Mutating a minibinder against a bacterial 3-dehydroquinate dehydratase

The target is 3-dehydroquinate dehydratase from an unclassified Amycolatopsis; the sequence used may be one domain of it. The enzyme converts 3-dehydroquinate to 3-dehydroshikimate. These are computer predictions, not measurements: structures and outcomes alike come from a model's view of the interface, and whether any design really binds is unknown.

Target sequence: MHVLVLQGPNLNRLGKRDPRFYGTHPLTEVTSQIDTRAGELGVKVDHVQANCEGRLIDWLQEHQDDADAIICNPAGLTNYGLSLRDALSDTGLDLAIVHLSNPLGREPWRREDVFAEIADLYLAGAGWHGYVMALDGLHVRAADRT

The site combined greasy and charged surfaces. Leu121, Tyr122, Leu123 and Ala124 lay on a strand, with Leu104 in a nearby loop. Met133, Asp136, Gly137, Val140, Arg141 and Asp144 lay in helices, as did Arg111 and Ala116. A binder therefore had to cover nonpolar patches while matching charges of both signs.

The binder was a 91-residue minibinder. In its starting form, helix 1 placed Phe8 and Phe9 near Ala116, Tyr122, Leu104 and Arg111. Strand 1, around residues 35 to 41, ran along the target's 120s, where Lys39 and Arg41 made backbone hydrogen bonds with Tyr122 and Asp120. Helix 3 set Tyr77 and Leu81 against Met133 and Asp136.

Starting binder sequence: MKKKKDEFFEEFKKDLEIVEEYLEEHPEVKEKFQVVPFKFRTRKKKKEFKYFFLADKKPDEVELYVFDLEEKKLIPYEESLEKAKKIVKKE

Structure prediction before any mutation:
Amino acid sequence: MHVLVLQGPNLNRLGKRDPRFYGTHPLTEVTSQIDTRAGELGVKVDHVQANCEGRLIDWLQEHQDDADAIICNPAGLTNYGLSLRDALSDTGLDLAIVHLSNPLGREPWRREDVFAEIADLYLAGAGWHGYVMALDGLHVRAADRT
Amino acid sequence: MKKKKDEFFEEFKKDLEIVEEYLEEHPEVKEKFQVVPFKFRTRKKKKEFKYFFLADKKPDEVELYVFDLEEKKLIPYEESLEKAKKIVKKE
């Protein structure tokens, strides 16, 4: 199983943002935790982080043919990133959407998530554990026999 | 499109009341954990399952549970994974 992990705008700044919502860990530590769990599951992962929607799309399209599933945190693109949404949907790959913060306890407009509808898995508010939970969920889902 | 996004979170709100009632009765749990909604759709996209995880409010902590809406109990995360495997095998 090969999973692509896409990290949206400003996620390269983890550890320097509000810790109530984003935790204290830098992105490199989050990536390391994802890689550790992937090794335990026998899953291959490749990561990208970009502050530009177009670079996320280009990278996805370059790598999608060798992949089985996607974990995406759209970050600031959550409410309006329709180009990335369509690119994710067009892959036909199993899709997990992950958010670090929980929209249920925040402003109502944060619940306007253009990615939620297309997600096979969706979770928000577990911090970096959300990526591990998504990886576990995709791995379980891959055992679903047609 | 906006209406479907609102409906998604509205579906969680009804079941969230059950979770919140449990938390009011268990203030130690309420103080330590936050409620994390989780959607799981089976590969054939026939069924959606909605869960509530209780995740430590400290995002660096690894303690995770699933809340069983019927039994009104916490189930350890690893046990919940085994239950999820059984659900997908039925599909």

The first mutant carried three mutations: lysine 13 to glutamate, valine 36 to alanine and phenylalanine 53 to alanine. Applied to this binder, the set is predicted to be highly beneficial for binding the target, and it became the template. Lys13, on helix 1, had no steady target contact, whereas Glu13 formed a salt bridge with the target's Arg111. Ala36 kept Val36's contacts with Gly125 and Ala126, while Ala53 lost most of Phe53's packing on Met133. The new pairing of opposite charges may have helped, but the three mutations were not separated.

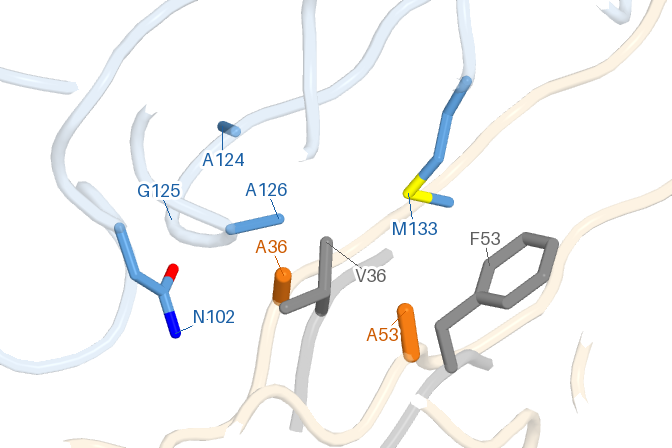
Close-up of valine 36 to alanine and phenylalanine 53 to alanine, with the old side chains in gray, the new ones in orange and the target's Asn102, Ala124, Gly125, Ala126 and Met133 in blue. Dashes in these pictures mark polar contacts in a single prediction; the text goes by what most predictions agree on, which may be fewer bonds.

The next mutant changed strand 1 alone: phenylalanine 40 to leucine. For this variant, we'd expect binding to be weaker than the template's, so the template stayed. Phe40 had packed on the target's Leu121 and Gly137; Leu40 kept only Leu121. The smaller, non-aromatic side chain probably covered less of the surface.

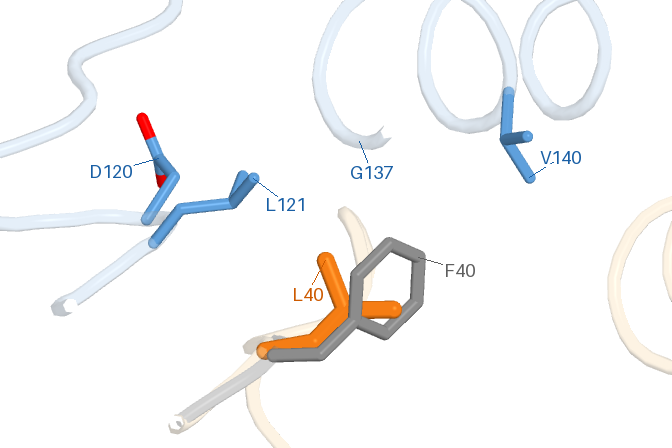
Close-up of phenylalanine 40 to leucine beside the target's Asp120, Leu121, Gly137 and Val140.

Another mutant combined phenylalanine 9 to serine, glutamate 61 to glycine and glutamate 91 to lysine. It binds the target far worse, probably, and was set aside. Phe9 had packed on Pro103, Arg111, Asp113 and Tyr122, but Ser9 made no steady contact. Gly61 lost the loop's backbone hydrogen bond to His129. Glu91 had sat near the like-charged Asp144, and Lys91 touched nothing steadily. Losing the large aromatic at position 9 is a plausible contributor, though the mutations came together.

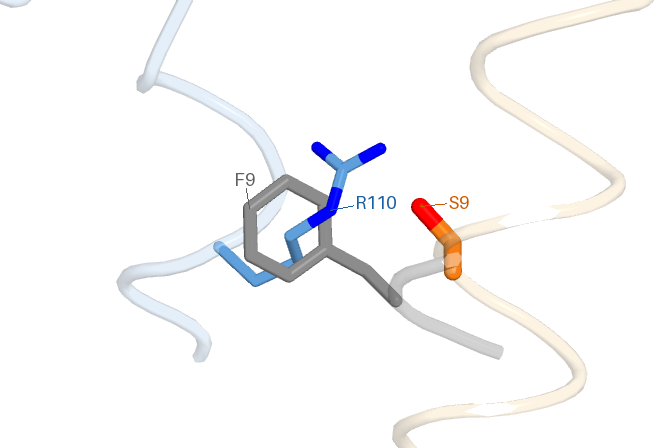
Close-up of phenylalanine 9 to serine, with the old binder laid onto the new pose and the target's Arg110 drawn.

Position 40 came up again in a mutant with phenylalanine 40 to glutamine and valine 62 to alanine. Applied to this binder, the pair is predicted to be detrimental to binding the target, and the template was kept. Gln40 only grazed Asp120 and Leu121, and Ala62, in a loop, gave up Val62's packing on Trp128. Both changes removed nonpolar bulk, which probably hurt, but their shares cannot be told apart.

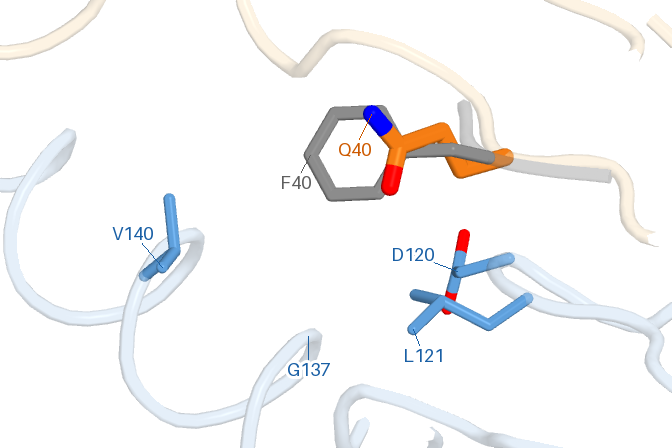
Close-up of phenylalanine 40 to glutamine beside the target's Asp120, Leu121, Gly137 and Val140.

Two basic residues changed in the mutant with lysine 39 to asparagine and arginine 43 to glutamate. For this variant, we'd expect binding to be far weaker than the template's, which remained in place. Asn39 kept the backbone pairing with Tyr122 but lost the side-chain hydrogen bonds to the backbones of Ala116 and Ala119. Arg43 had formed a salt bridge with the target's Asp94; Glu43 lost it and sat near Asp120 instead. That reversal of charge beside an acidic residue may explain part of the loss.

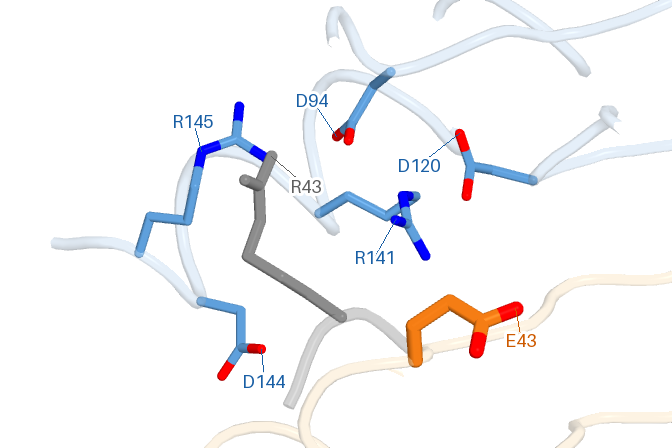
Close-up of arginine 43 to glutamate beside the target's Asp94, Asp120, Arg141, Asp144 and Arg145.

The following mutant paired leucine 64 to phenylalanine, on strand 3, with leucine 81 to valine, on helix 3. It binds the target worse, probably, and was not carried forward. Phe64 kept Met133 and added His129, but Val81 lost Leu81's packing on Asp136 and barely met Val140. The shorter side chain at 81 may have cost more than the aromatic at 64 returned.

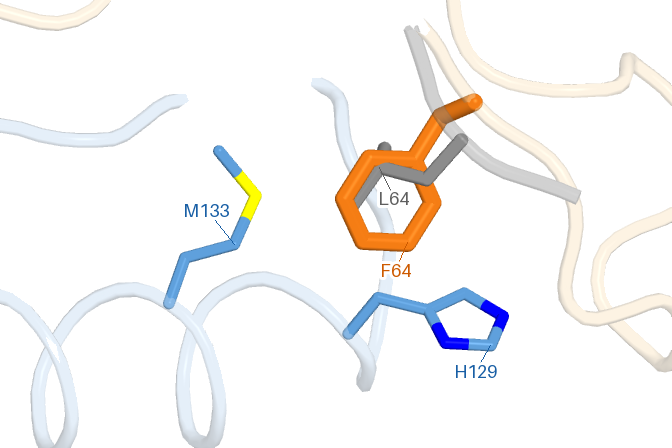
Close-up of leucine 64 to phenylalanine beside the target's His129 and Met133.

Arginine 41 to glutamine was tested alone. Applied to this binder, it is predicted to be detrimental to binding the target, so the template did not change. Gln41 kept the backbone hydrogen bonds with Asp120 and Arg141. It lost the salt bridge with Asp120 and the side-chain hydrogen bond to Ala119's backbone. Glutamine carries no charge to pair with the aspartate, a likely reason for the drop.

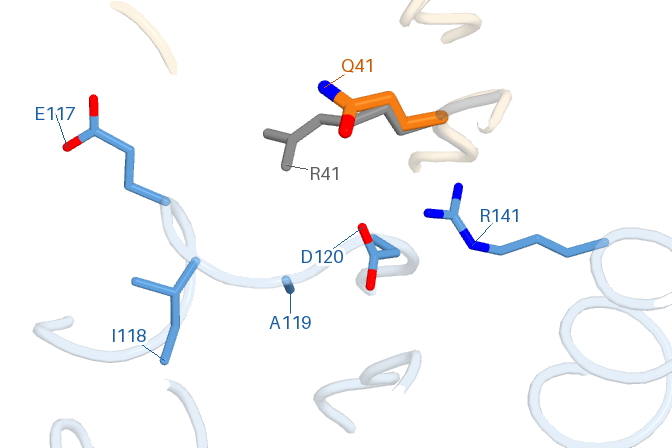
Close-up of arginine 41 to glutamine beside the target's Glu117, Ile118, Ala119, Asp120 and Arg141.

Phenylalanine 38 to alanine was also tested alone. For this variant, we'd expect binding to be stronger than the template's, and it became the new template. Phe38, on strand 1, had packed on Leu123 and Met133, while Ala38 only brushed Tyr122 and Leu123. Ala53 did pick up packing on Met133, but the contacts as a whole don't explain the gain.

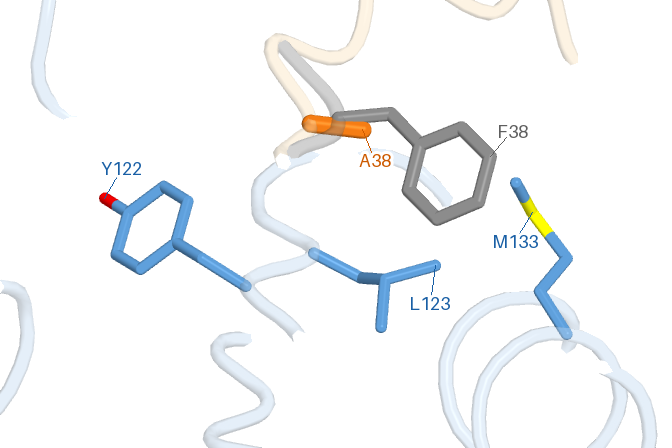
Close-up of phenylalanine 38 to alanine beside the target's Tyr122, Leu123 and Met133.

Next came a single mutation that kept the charge, lysine 39 to arginine. It binds the target worse, probably, so the template stood. Arg39 preserved the hydrogen bonds to Ala116, Ala119 and Tyr122 but not the packing on Tyr122. Nearby, the binder's Arg41 lost its salt bridge with Asp120. The bulkier side chain may have disturbed its neighbor.

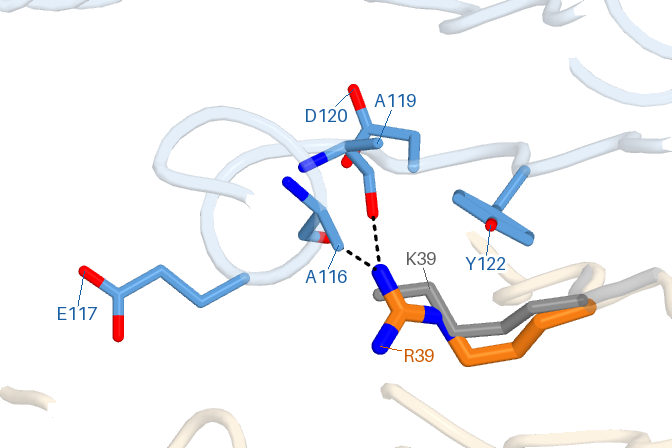
Close-up of lysine 39 to arginine beside the target's Ala116, Glu117, Ala119, Asp120 and Tyr122.

A triple mutant joined phenylalanine 9 to asparagine, alanine 55 to leucine and leucine 81 to alanine. Applied to this binder, the set is predicted to be strongly detrimental to binding the target, and it was dropped. The model could not place any of the three new residues reliably. Before, Phe9 had packed on Pro103, Arg111 and Asp113, Ala55 on Ala126, and Leu81 on Asp136 and Val140. A small polar residue is a poor stand-in for Phe9, but the cause can't be pinned to one mutation.

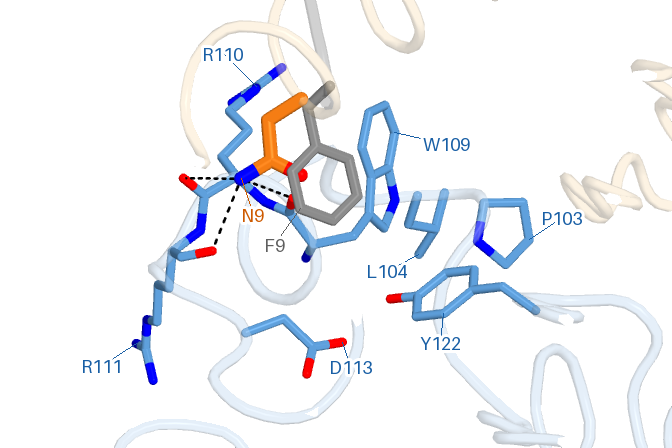
Close-up of phenylalanine 9 to asparagine beside the target's Pro103, Leu104, Trp109, Arg110, Arg111, Asp113 and Tyr122.

The next mutant held glutamine 34 to leucine and alanine 84 to tryptophan. For this variant, we'd expect binding to be stronger than the template's, and it took over as template. Leu34 lost Gln34's hydrogen bond to Gly125's backbone. On helix 3, where Ala84 had barely met Val140, Trp84 packed on Gly137, Val140 and Arg141 and hydrogen-bonded to Gly137's backbone. The large aromatic's added coverage probably mattered, though the two mutations were not tested apart.

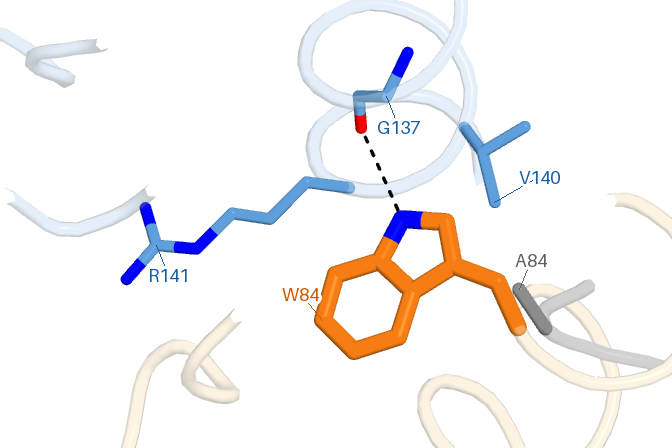
Close-up of alanine 84 to tryptophan beside the target's Gly137, Val140 and Arg141.

Two acids entered strand 1 and the loop after it: phenylalanine 40 to glutamate and arginine 43 to glutamate. This mutant binds the target far worse, probably, and the template was retained. Glu40 gained a salt bridge with Arg141 but lost Phe40's packing on Leu123 and Gly137. Glu43 lost the salt bridge with Asp94, and the whole pose shifted. One new charge pair apparently did not make up for the lost aromatic and basic contacts.

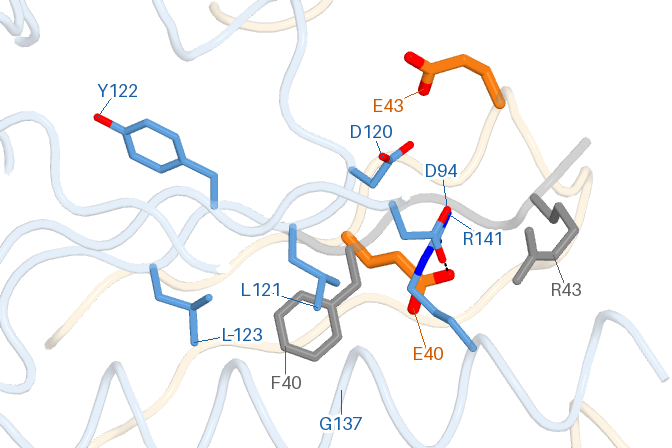
Close-up of phenylalanine 40 to glutamate and arginine 43 to glutamate beside the target's Asp94, Asp120, Leu121, Tyr122, Leu123, Gly137 and Arg141.

Another pair was proline 37 to glutamine with leucine 81 to arginine. Applied to this binder, it is predicted to be strongly detrimental to binding the target, and the template stayed. Gln37 kept its backbone pairing with Ala124 and reached Tyr122, but lost packing on Asn102 and Ala124. Arg81 gained a salt bridge with Asp136 yet sat near the like-charged Arg37 of the target. Polar glutamine may suit that nonpolar strand position poorly.

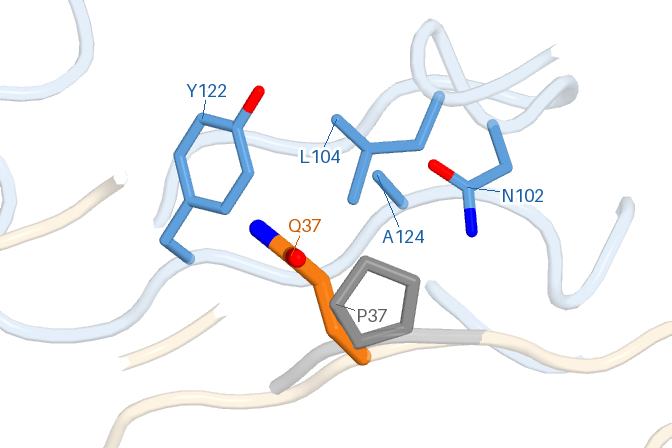
Close-up of proline 37 to glutamine beside the target's Asn102, Leu104, Tyr122 and Ala124.

Phenylalanine 8 to leucine and leucine 64 to methionine were then combined. For this variant, we'd expect binding to be on par with the template's, which was kept. Leu8 held Tyr122 but lost Ala116, whereas Met64 held Met133 and added His129. All these side chains are nonpolar, and the small loss and gain may have balanced.

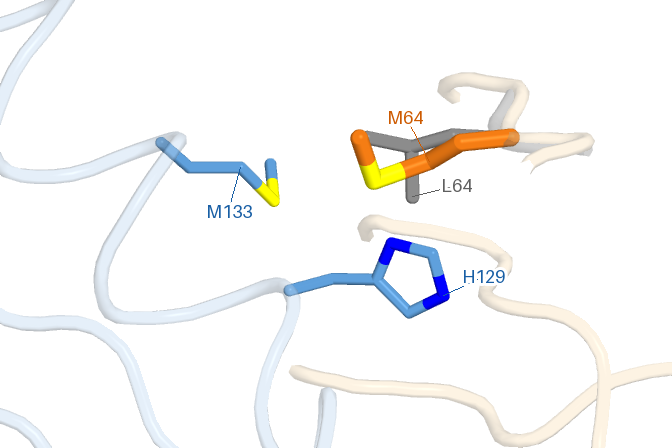
Close-up of leucine 64 to methionine beside the target's His129 and Met133.

The next mutant combined phenylalanine 40 to methionine, proline 59 to glutamine and tyrosine 77 to glutamate. It binds the target worse, probably, and was not adopted. Gln59 gained several contacts, including hydrogen bonds with His25 and His129. Met40 lost Leu123, and Glu77 replaced Tyr77's hydrogen bond to Asp136 with a nearby like charge, though it gained a salt bridge with Arg37. The acid facing Asp136 may have contributed to the loss.

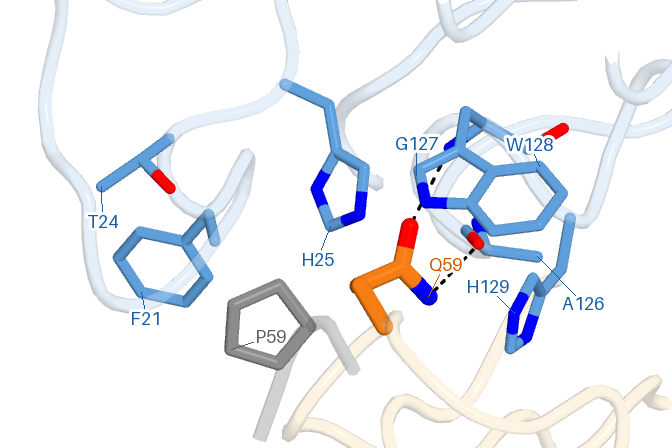
Close-up of proline 59 to glutamine beside the target's Phe21, Thr24, His25, Ala126, Gly127, Trp128 and His129.

Alanine 38 to lysine, glutamate 61 to aspartate and tryptophan 84 to methionine made up another mutant. Applied to this binder, the set is predicted to be strongly detrimental to binding the target, and the template was unchanged. Lys38 packed on Leu123 and Met133, but Asp61 lost the backbone hydrogen bond to His129, and Met84 barely met Val140. Giving up tryptophan's broad contact is a likely factor, not an isolated one.

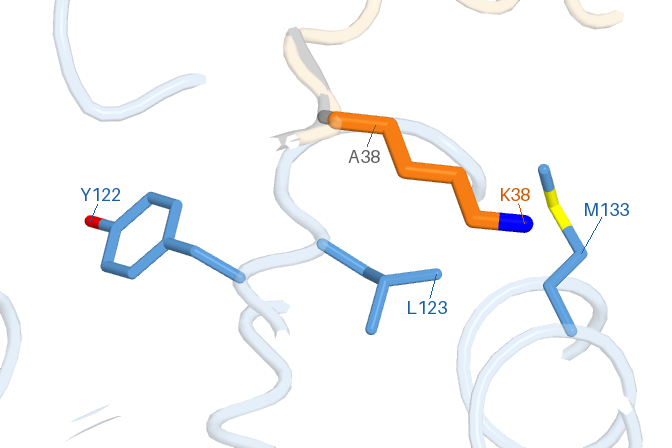
Close-up of alanine 38 to lysine beside the target's Tyr122, Leu123 and Met133.

The best design overall was therefore the mutant that introduced Leu34 and Trp84, on top of Glu13, Ala36, Ala53 and Ala38. It is predicted to bind far better than the starting binder.

Final binder sequence: MKKKKDEFFEEFEKDLEIVEEYLEEHPEVKEKFLVAPAKFRTRKKKKEFKYFALADKKPDEVELYVFDLEEKKLIPYEESLEKWKKIVKKE

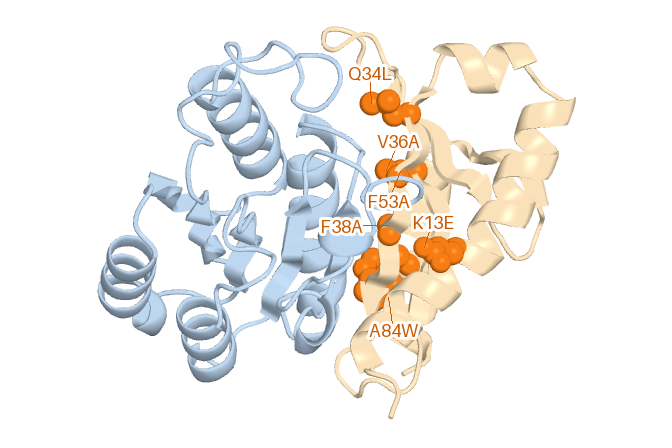
The whole final complex, with the target in pale blue, the binder in pale orange and the side chains that differ from the start as orange spheres.

For this target, the predictions favor a binder whose strand 1 runs along residues 120 to 126, with aromatic side chains on either side. Position 40 most clearly wants phenylalanine against Leu121, Leu123 and Gly137: leucine alone was weaker, and glutamine, glutamate and methionine all appeared in weaker sets. Position 38 favors small alanine over phenylalanine. Position 9 seems to want a large aromatic near Arg111, Asp113 and Tyr122, since serine and asparagine each came in far weaker sets.

Charge needs matching residue by residue. Lysine at 39 and arginine at 41 each outdid the single replacement tried. Arginine at 43 suits Asp94, and both sets with glutamate there did far worse. Glutamate at 13 can pair with Arg111. On helix 3, tryptophan at 84 probably helps by covering Gly137, Val140 and Arg141, while leucine at 81 and tyrosine at 77 look worth keeping near Asp136. Position 64 appears to tolerate methionine. What to avoid, then, is trimming the aromatics at 9 and 40, placing acids beside Asp94 or Asp136, or trusting one new salt bridge to repay lost packing. Where mutations came together, these lessons remain tentative.